The binder covered a surface of the acyl-CoA thioester hydrolase YbgC made up of an exposed β-strand edge, the face of a neighbouring helix and the loops around them. A 72-residue minibinder, it paired its third strand with that edge and laid a loop and its helix alongside. All structures and binding effects described here were computed rather than measured.

Target sequence: MFSWPIRVYYEDTDAGGVVYHGQYLAFLERARTEMLRERGFHQQRLLEEQLGFVVRKLTIDYHHPARLDDLLEVRSEITDIRRASLTFTQTLMHKNGTLLCRAEVLVACVNISLMKPVALPESIVAEFKQ

Starting binder and first lead: DREYEYRLTLRFRLGDEDFVLRITIEYREDDDGHARLTITFDFYDDNGDRYYPPDFFRRFELHLFAFLLRLR

Folding the sequences together gives this model.
Amino acid sequence: MFSWPIRVYYEDTDAGGVVYHGQYLAFLERARTEMLRERGFHQQRLLEEQLGFVVRKLTIDYHHPARLDDLLEVRSEITDIRRASLTFTQTLMHKNGTLLCRAEVLVACVNISLMKPVALPESIVAEFKQ
Amino acid sequence: DREYEYRLTLRFRLGDEDFVLRITIEYREDDDGHARLTITFDFYDDNGDRYYPPDFFRRFELHLFAFLLRLR
Repeated sequence: MFSWPIRVYYEDTDAGGVVYHGQYLAFLERARTEMLRERGFHQQRLLEEQLGFVVRKLTIDYHHPARLDDLLEVRSEITDIRRASLTFTQTLMHKNGTLLCRAEVLVACVNISLMKPVALPESIVAEFKQ
Repeated sequence: DREYEYRLTLRFRLGDEDFVLRITIEYREDDDGHARLTITFDFYDDNGDRYYPPDFFRRFELHLFAFLLRLR
């Protein structure tokens, strides 16, 4: 289980200090980026290999709001691996243990020159298939 | 409780190529304040084949965030 911290800043919130529904997508995206980075899959190096990851579908269940100045934790796991796609399951937790949201994110692997789906690199599959 | 589905079809030209992006947004909010949001992205090139323009998709995420702020 990969974990990434998030601090809620003023820019993330409405006038009442409540995080915008759309801002959660950015928190989750940062965590996915850092999960791949930790395993040696830097976004810039993948781009140099003509590979990109794009979201095809996401589902977010919102349970409790996050608020200004909260310290949060995104927990991320790859729960399905297909030939040209990964499914991430992510939870956003308040530091006090409250579940704020849960998401499933389907990401396609694409060749950026052709802009078409391509198979995941064997190195990625080997790293996350355990 | 609130419930809606929104479908957006965008047609664009980037350089000499035409693209179609279809976005389906489904939102449901129950009486307890719990909500579910589902967003599906479908990109097509001028031949009708699926197409994934990473640079465009990243720029579009910014516009999508602005749209989602209106769902509050």

## Mutant 1: R36Y, D45R, D49R

Binder R36 and D45 formed salt bridges with target D61 and K116, and D49 grazed the latter. Predicted affinity fell sharply on replacing all three. No reliable pose emerged, but losing both bridges and adding positive charge near a lysine may have been responsible.

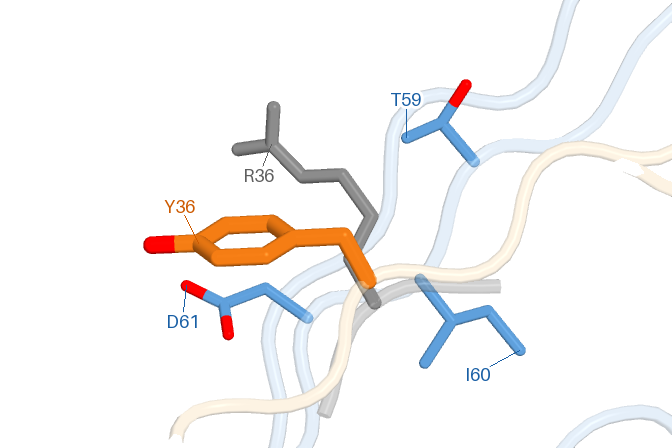
R36Y beside target T59, I60 and D61, with the old side chain gray, the new one orange and target residues blue. Throughout, dashed lines are the polar contacts of just the one model drawn; the discussion ignores those that don't recur across predictions.

## Mutant 2: H34N, A35S, R36T, I39V

These third-strand residues lay along target L58 to H63. Predicted affinity was essentially unchanged, and the starting design was kept. Backbone pairing persisted, and binder T36 hydrogen-bonded to target D61, perhaps standing in for the salt bridge.

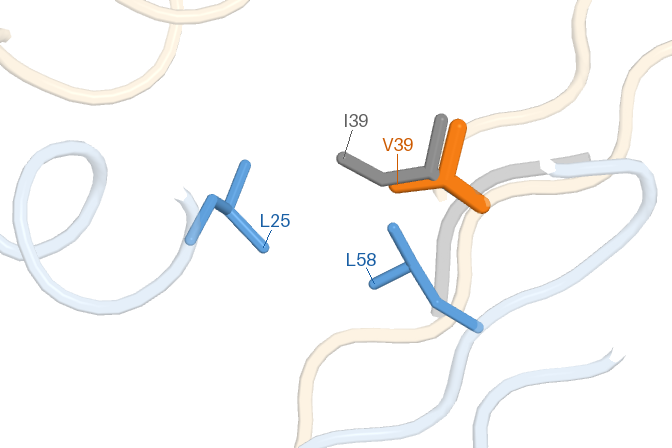
I39V with target L25 and L58.

## Mutant 3: Y27N, L37I, R72K

Binder Y27 grazed target H21, L37 rested against target Y62, and R72 formed a salt bridge with target D14. Predicted affinity fell. I37 kept the leucine's contacts, but neither N27 nor K72 engaged the target steadily, making the lost bridge a plausible cause.

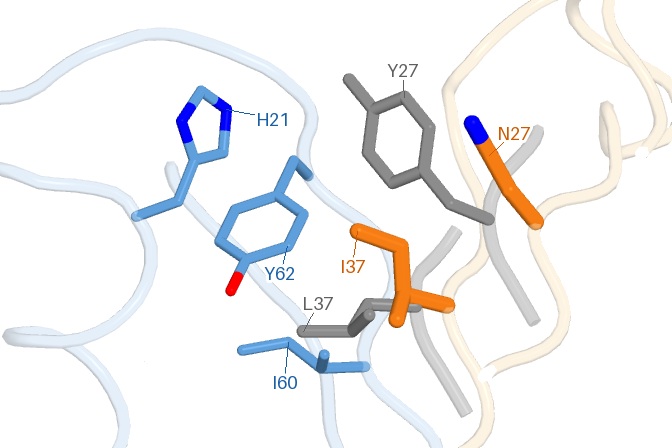
L37I and Y27N with target H21, I60 and Y62.

## Mutant 4: T38V, F57Q, L69R, R72Q

The old residues touched target T59, V54, Y20 and D14, respectively. Predicted affinity rose, and this mutant became the current lead. Binder Q57 hydrogen-bonded to the backbone of target V55, while Q72 bonded to target D14, H21 and the V19 backbone. Glutamine's ability to both donate and accept hydrogen bonds probably helped, although no substitution was isolated.

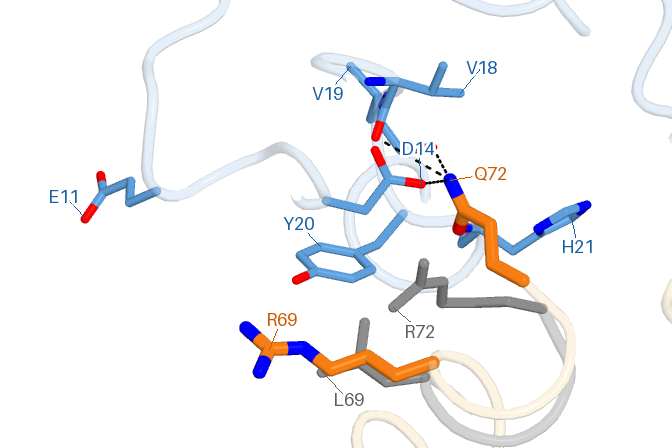
R72Q and L69R with target D14, V19, Y20 and H21.

## Mutant 5: R36D, F41M, Y52W, L68M

Binder R36 paired with target D61, while F41, Y52 and L68 lay against target V55, the V54/V110/P117 patch and G22. A large fall in predicted affinity followed. The three hydrophobic replacements kept most contacts, but D36 faced target D61, suggesting charge repulsion; binder Q72 also lost hydrogen bonds.

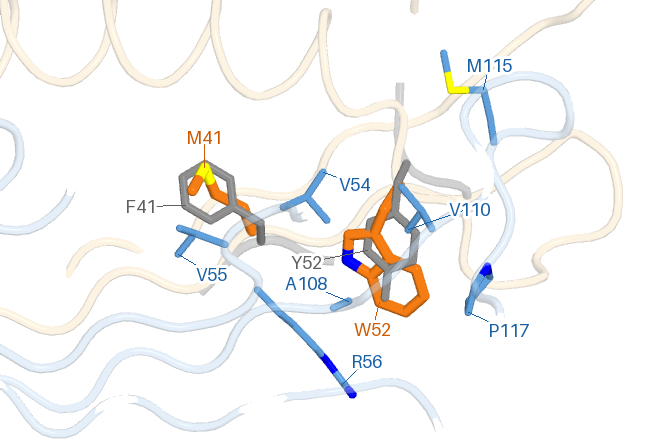
Y52W and F41M with target V54, V55, V110 and P117.

## Mutant 6: Y27Q, Y51D

In the current lead, Y27 hydrogen-bonded to target H21, and Y51 covered target M115 and K116. Without these tyrosines, predicted affinity fell. Their contacts largely vanished, as did binder Y52's backbone bond to target M115, so the loop may have been less well seated.

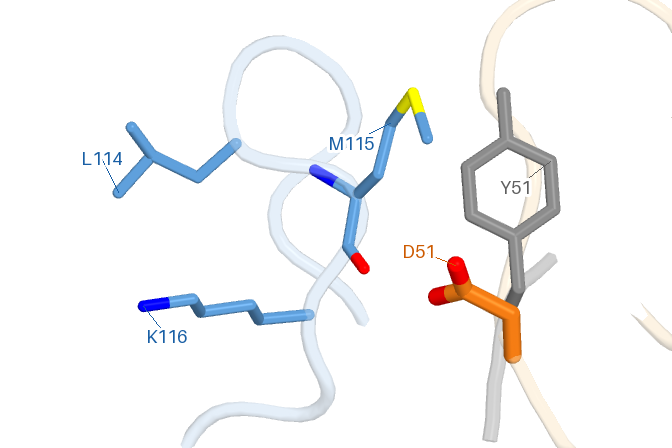
Y51D with target L114, M115 and K116.

## Mutant 7: L37K, Y52V, R69H

Binder L37 paired with the backbone of target I60, Y52 occupied the hydrophobic patch, and R69 leaned on target Y20. Predicted affinity fell here too. H69 gained hydrogen bonds, but V52 left the patch and the strand pairing slipped by two residues, suggesting that L37 or Y52 helped to position the binder.

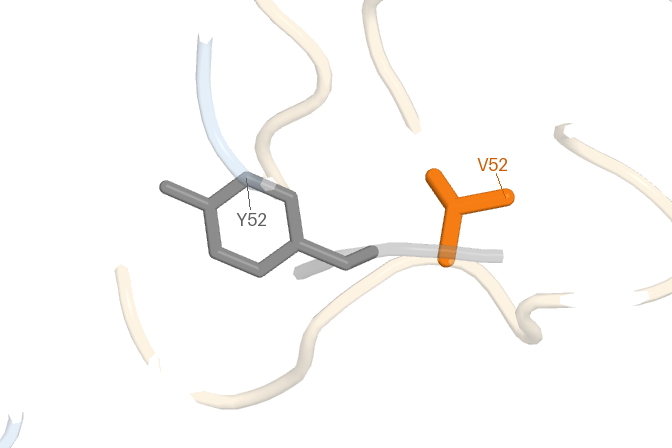
Y52V, with the old binder laid onto the new pose and no target residue close enough to draw.

## Mutant 8: Y27W, D49Y, Q72S

Binder Y27 and Q72 both bonded to target H21, while D49 skimmed target K116. Predicted affinity held steady, and the lead was retained. S72 kept a bond to the backbone of target H21, and W27 lay against target H21 and Y62, possibly offsetting the glutamine's other bonds.

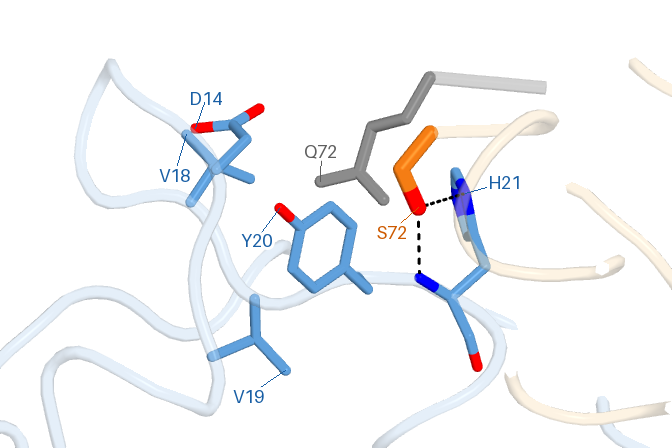
Q72S with target D14, V19, Y20 and H21.

## Mutant 9: R36G, Y51N

Binder R36 contacted target T59 and D61, and Y51 target M115 and K116. Their replacement lowered predicted affinity. N51 kept both partners, so the likelier cause was glycine, which gave up the side-chain contacts and generally suits strands poorly.

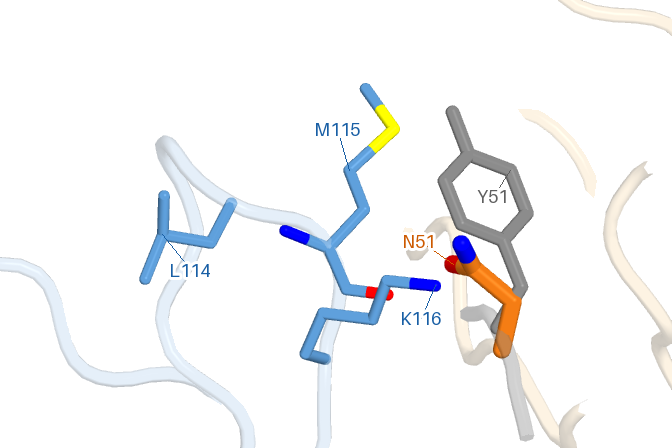
Y51N with target L114, M115 and K116.

## Mutant 10: L37I, R50K, Y52R, R69G

Binder R50 and Y52 both touched target R56, while L37 and R69 met target I60 and Y20. Predicted affinity fell steeply, and the binder could not be placed with confidence. Arginine at position 52 plausibly suited neither the hydrophobic patch nor its positively charged rim.

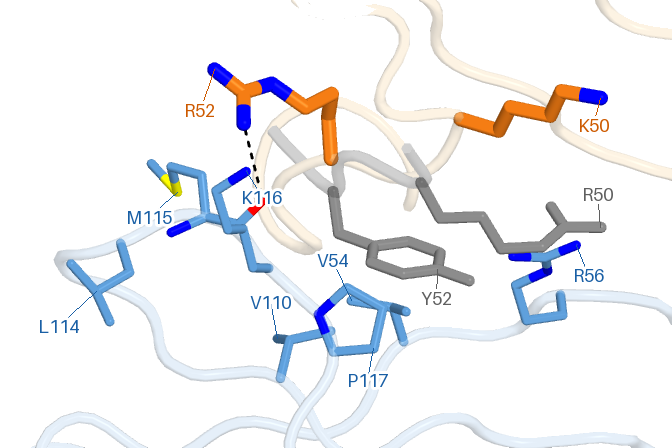
Y52R and R50K with target V54, R56, V110 and P117.

## Mutant 11: D45W, R50W, F65V, L68Y

Binder D45 paired with target K116, R50 adjoined target R56, and F65 and L68 covered target G22. The fall in predicted affinity was large. W50 took over contacts with target V110 and P117 that binder Y52 lost, suggesting competition for the patch; the salt bridge to target K116 also disappeared.

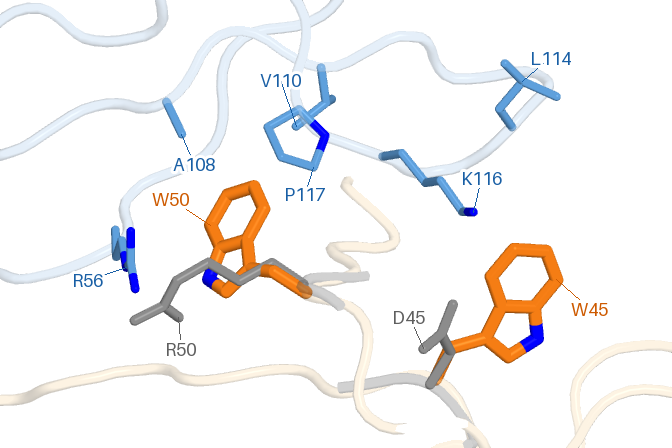
R50W and D45W with target R56, V110, K116 and P117.

## Mutant 12: Y27F, R50K, Y52D, L68K

The original residues touched target H21, R56, the hydrophobic patch and G22, respectively. Again predicted affinity fell sharply, leaving no dependable pose. Burying charges at binder positions 52 and 68 was probably costly.

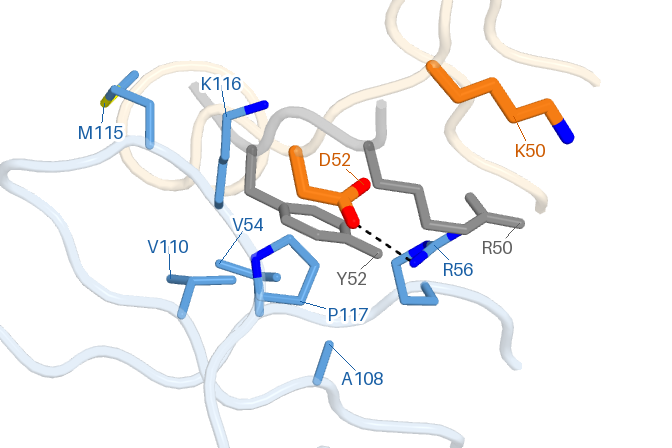
Y52D and R50K with target V54, R56, V110 and P117.

## Mutant 13: L14R, R50E, Y51V

Binder L14 had no stable target contact, R50 sat beside the like-charged target R56, and Y51 covered target M115 and K116. Predicted affinity rose, and all three substitutions were carried forward. R14 reached target M115, which V51 only brushed. E50 formed a salt bridge with target R56, and this switch from repulsion to attraction was the likeliest contributor.

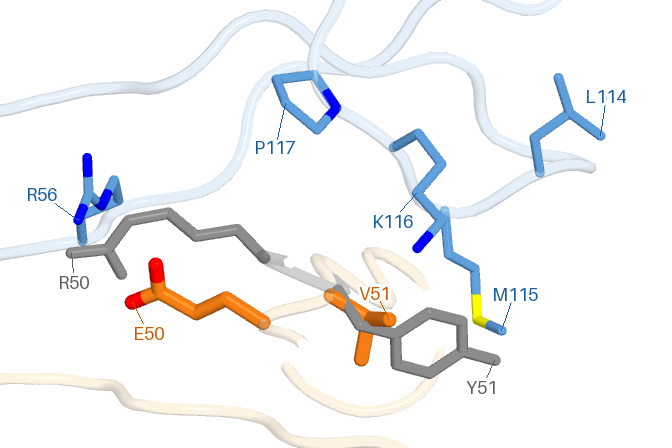
R50E and Y51V with target R56, M115 and K116.

## Mutant 14: F12W, H34S

Binder F12 lacked a steady target partner, whereas H34 rested on target H63. Predicted affinity hardly moved, so the lead stood. W12 remained unengaged and S34 made only glancing contact, implying that the histidine's packing mattered little.

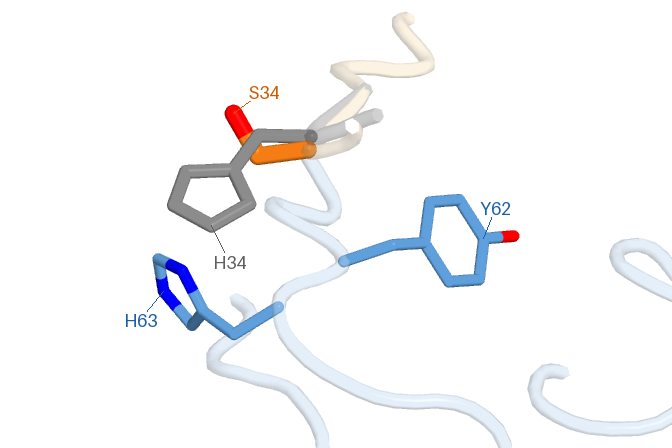
H34S with target Y62 and H63.

## Mutant 15: P53S, E61R, L71F

Binder P53 touched target M115, E61 lay near target E29, and L71 grazed target H21. A rise in predicted affinity made this the current lead. S53 kept the proline's contact, R61 formed a salt bridge with target E29, and F71 settled against target H21. Both charge pairing and aromatic packing may have contributed.

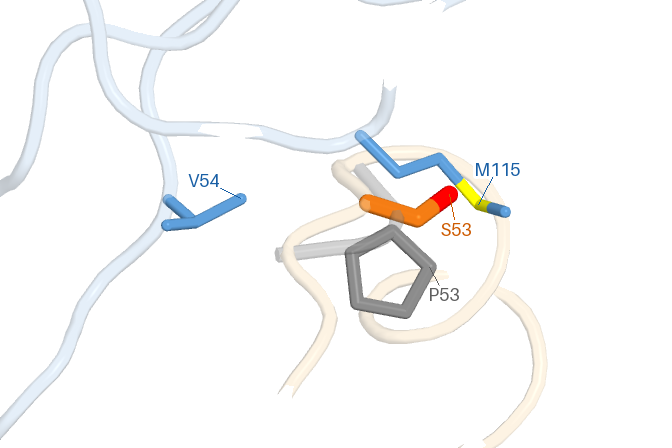
P53S with target V54 and M115.

## Mutant 16: Y27R, R36L, S53Q

Binder Y27 now only skimmed target H21, while R36 paired with target D61 and S53 touched target M115. Predicted affinity fell. Q53 gained a bond to the backbone of target I112, but L36 offered target D61 no polar partner, and contacts with target H21 thinned. These losses probably outweighed the gain.

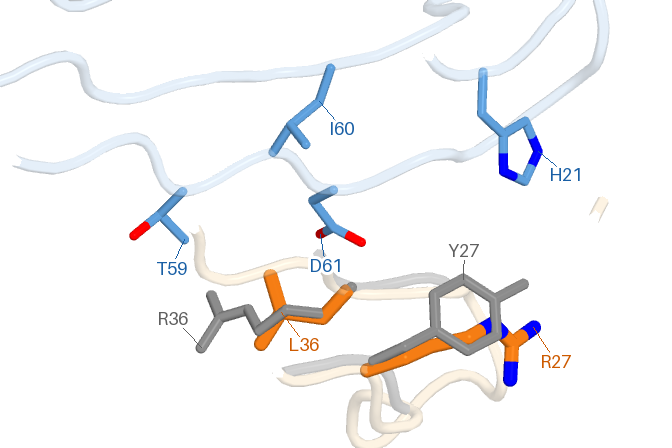
R36L and Y27R with target H21, T59 and D61.

## Mutant 17: F19Y, I23A

On the binder's second strand, F19 lay against target M115 and I23 made no lasting target contact. Predicted affinity rose, and both substitutions were adopted. Y19 kept the same partner and A23 gained none, so the contacts did not explain the rise.

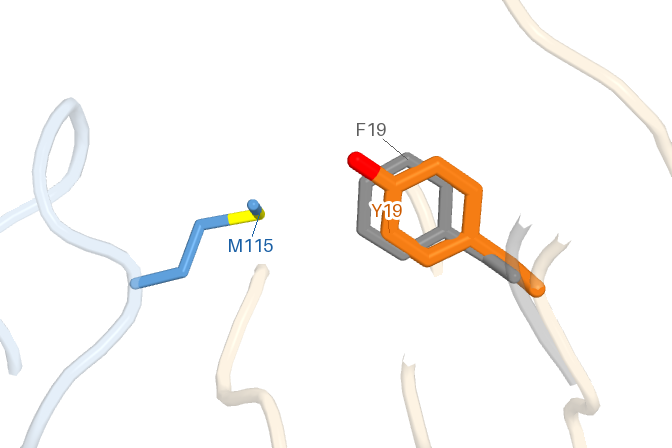
F19Y with target M115.

## Mutant 18: E26V, E29V

Neither of these binder glutamates, also on the second strand, touched the target consistently. Predicted affinity nevertheless fell sharply. The valines made no steady contact either; contacts shifted along the binder's third strand and at E50, but the cause remained unclear.

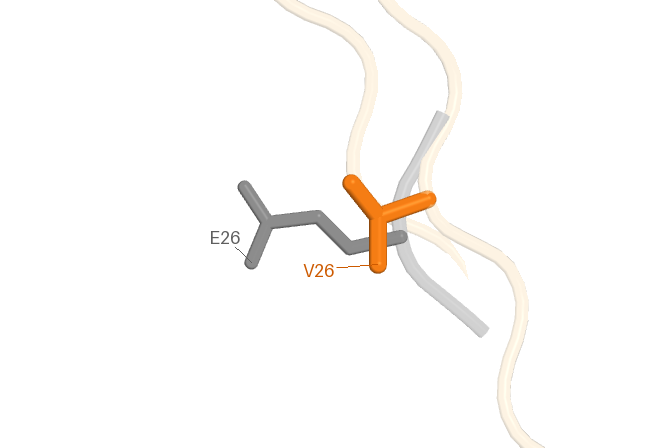
E26V, with no target residue close enough to draw.

## What the predictions favored

Mutant 17 was the best design overall, with predicted affinity far above the start and a confidently modelled interface. It combined the substitutions of mutants 4, 13, 15 and 17.

Final sequence: DREYEYRLTLRFRRGDEDYVLRATIEYREDDDGHARLVITFDFYDDNGDEVYSPDFQRRFRLHLFAFLRRFQ

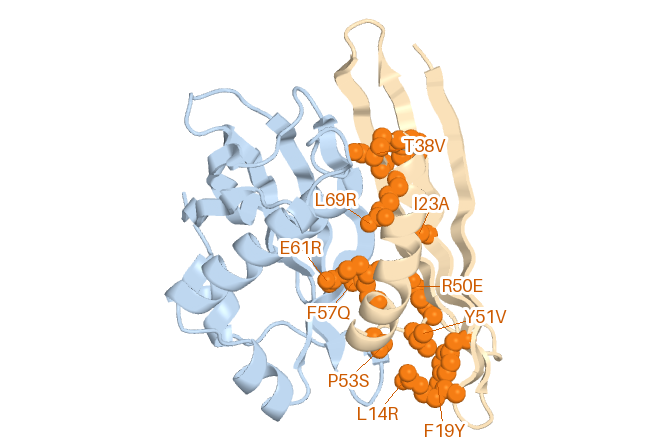
The final complex, with the target pale blue, the binder pale orange and side chains that differ from the start as orange spheres.

Because substitutions always came in groups, preferences at single positions remained inferences. The modelled interface rested on backbone pairing through binder A35, L37, I39 and F41, and on Y52 and P54 covering the hydrophobic patch around target V54 and V110. Binder F65, L68 and F71 supplied nonpolar packing against the target helix.

Around this core, the predictions favored complementary polar groups: binder E50 opposite target R56, R61 opposite target E29, and arginine or a hydrogen-bonding threonine at position 36 opposite target D61. Glutamines at binder positions 57 and 72 suited the target's exposed backbone, although serine was tolerated at 72. The predictions disfavored designs that replaced Y52, crowded it with tryptophan at position 50, put aspartate, glycine, leucine or tyrosine at position 36, or exchanged binder E26 and E29 together for valine.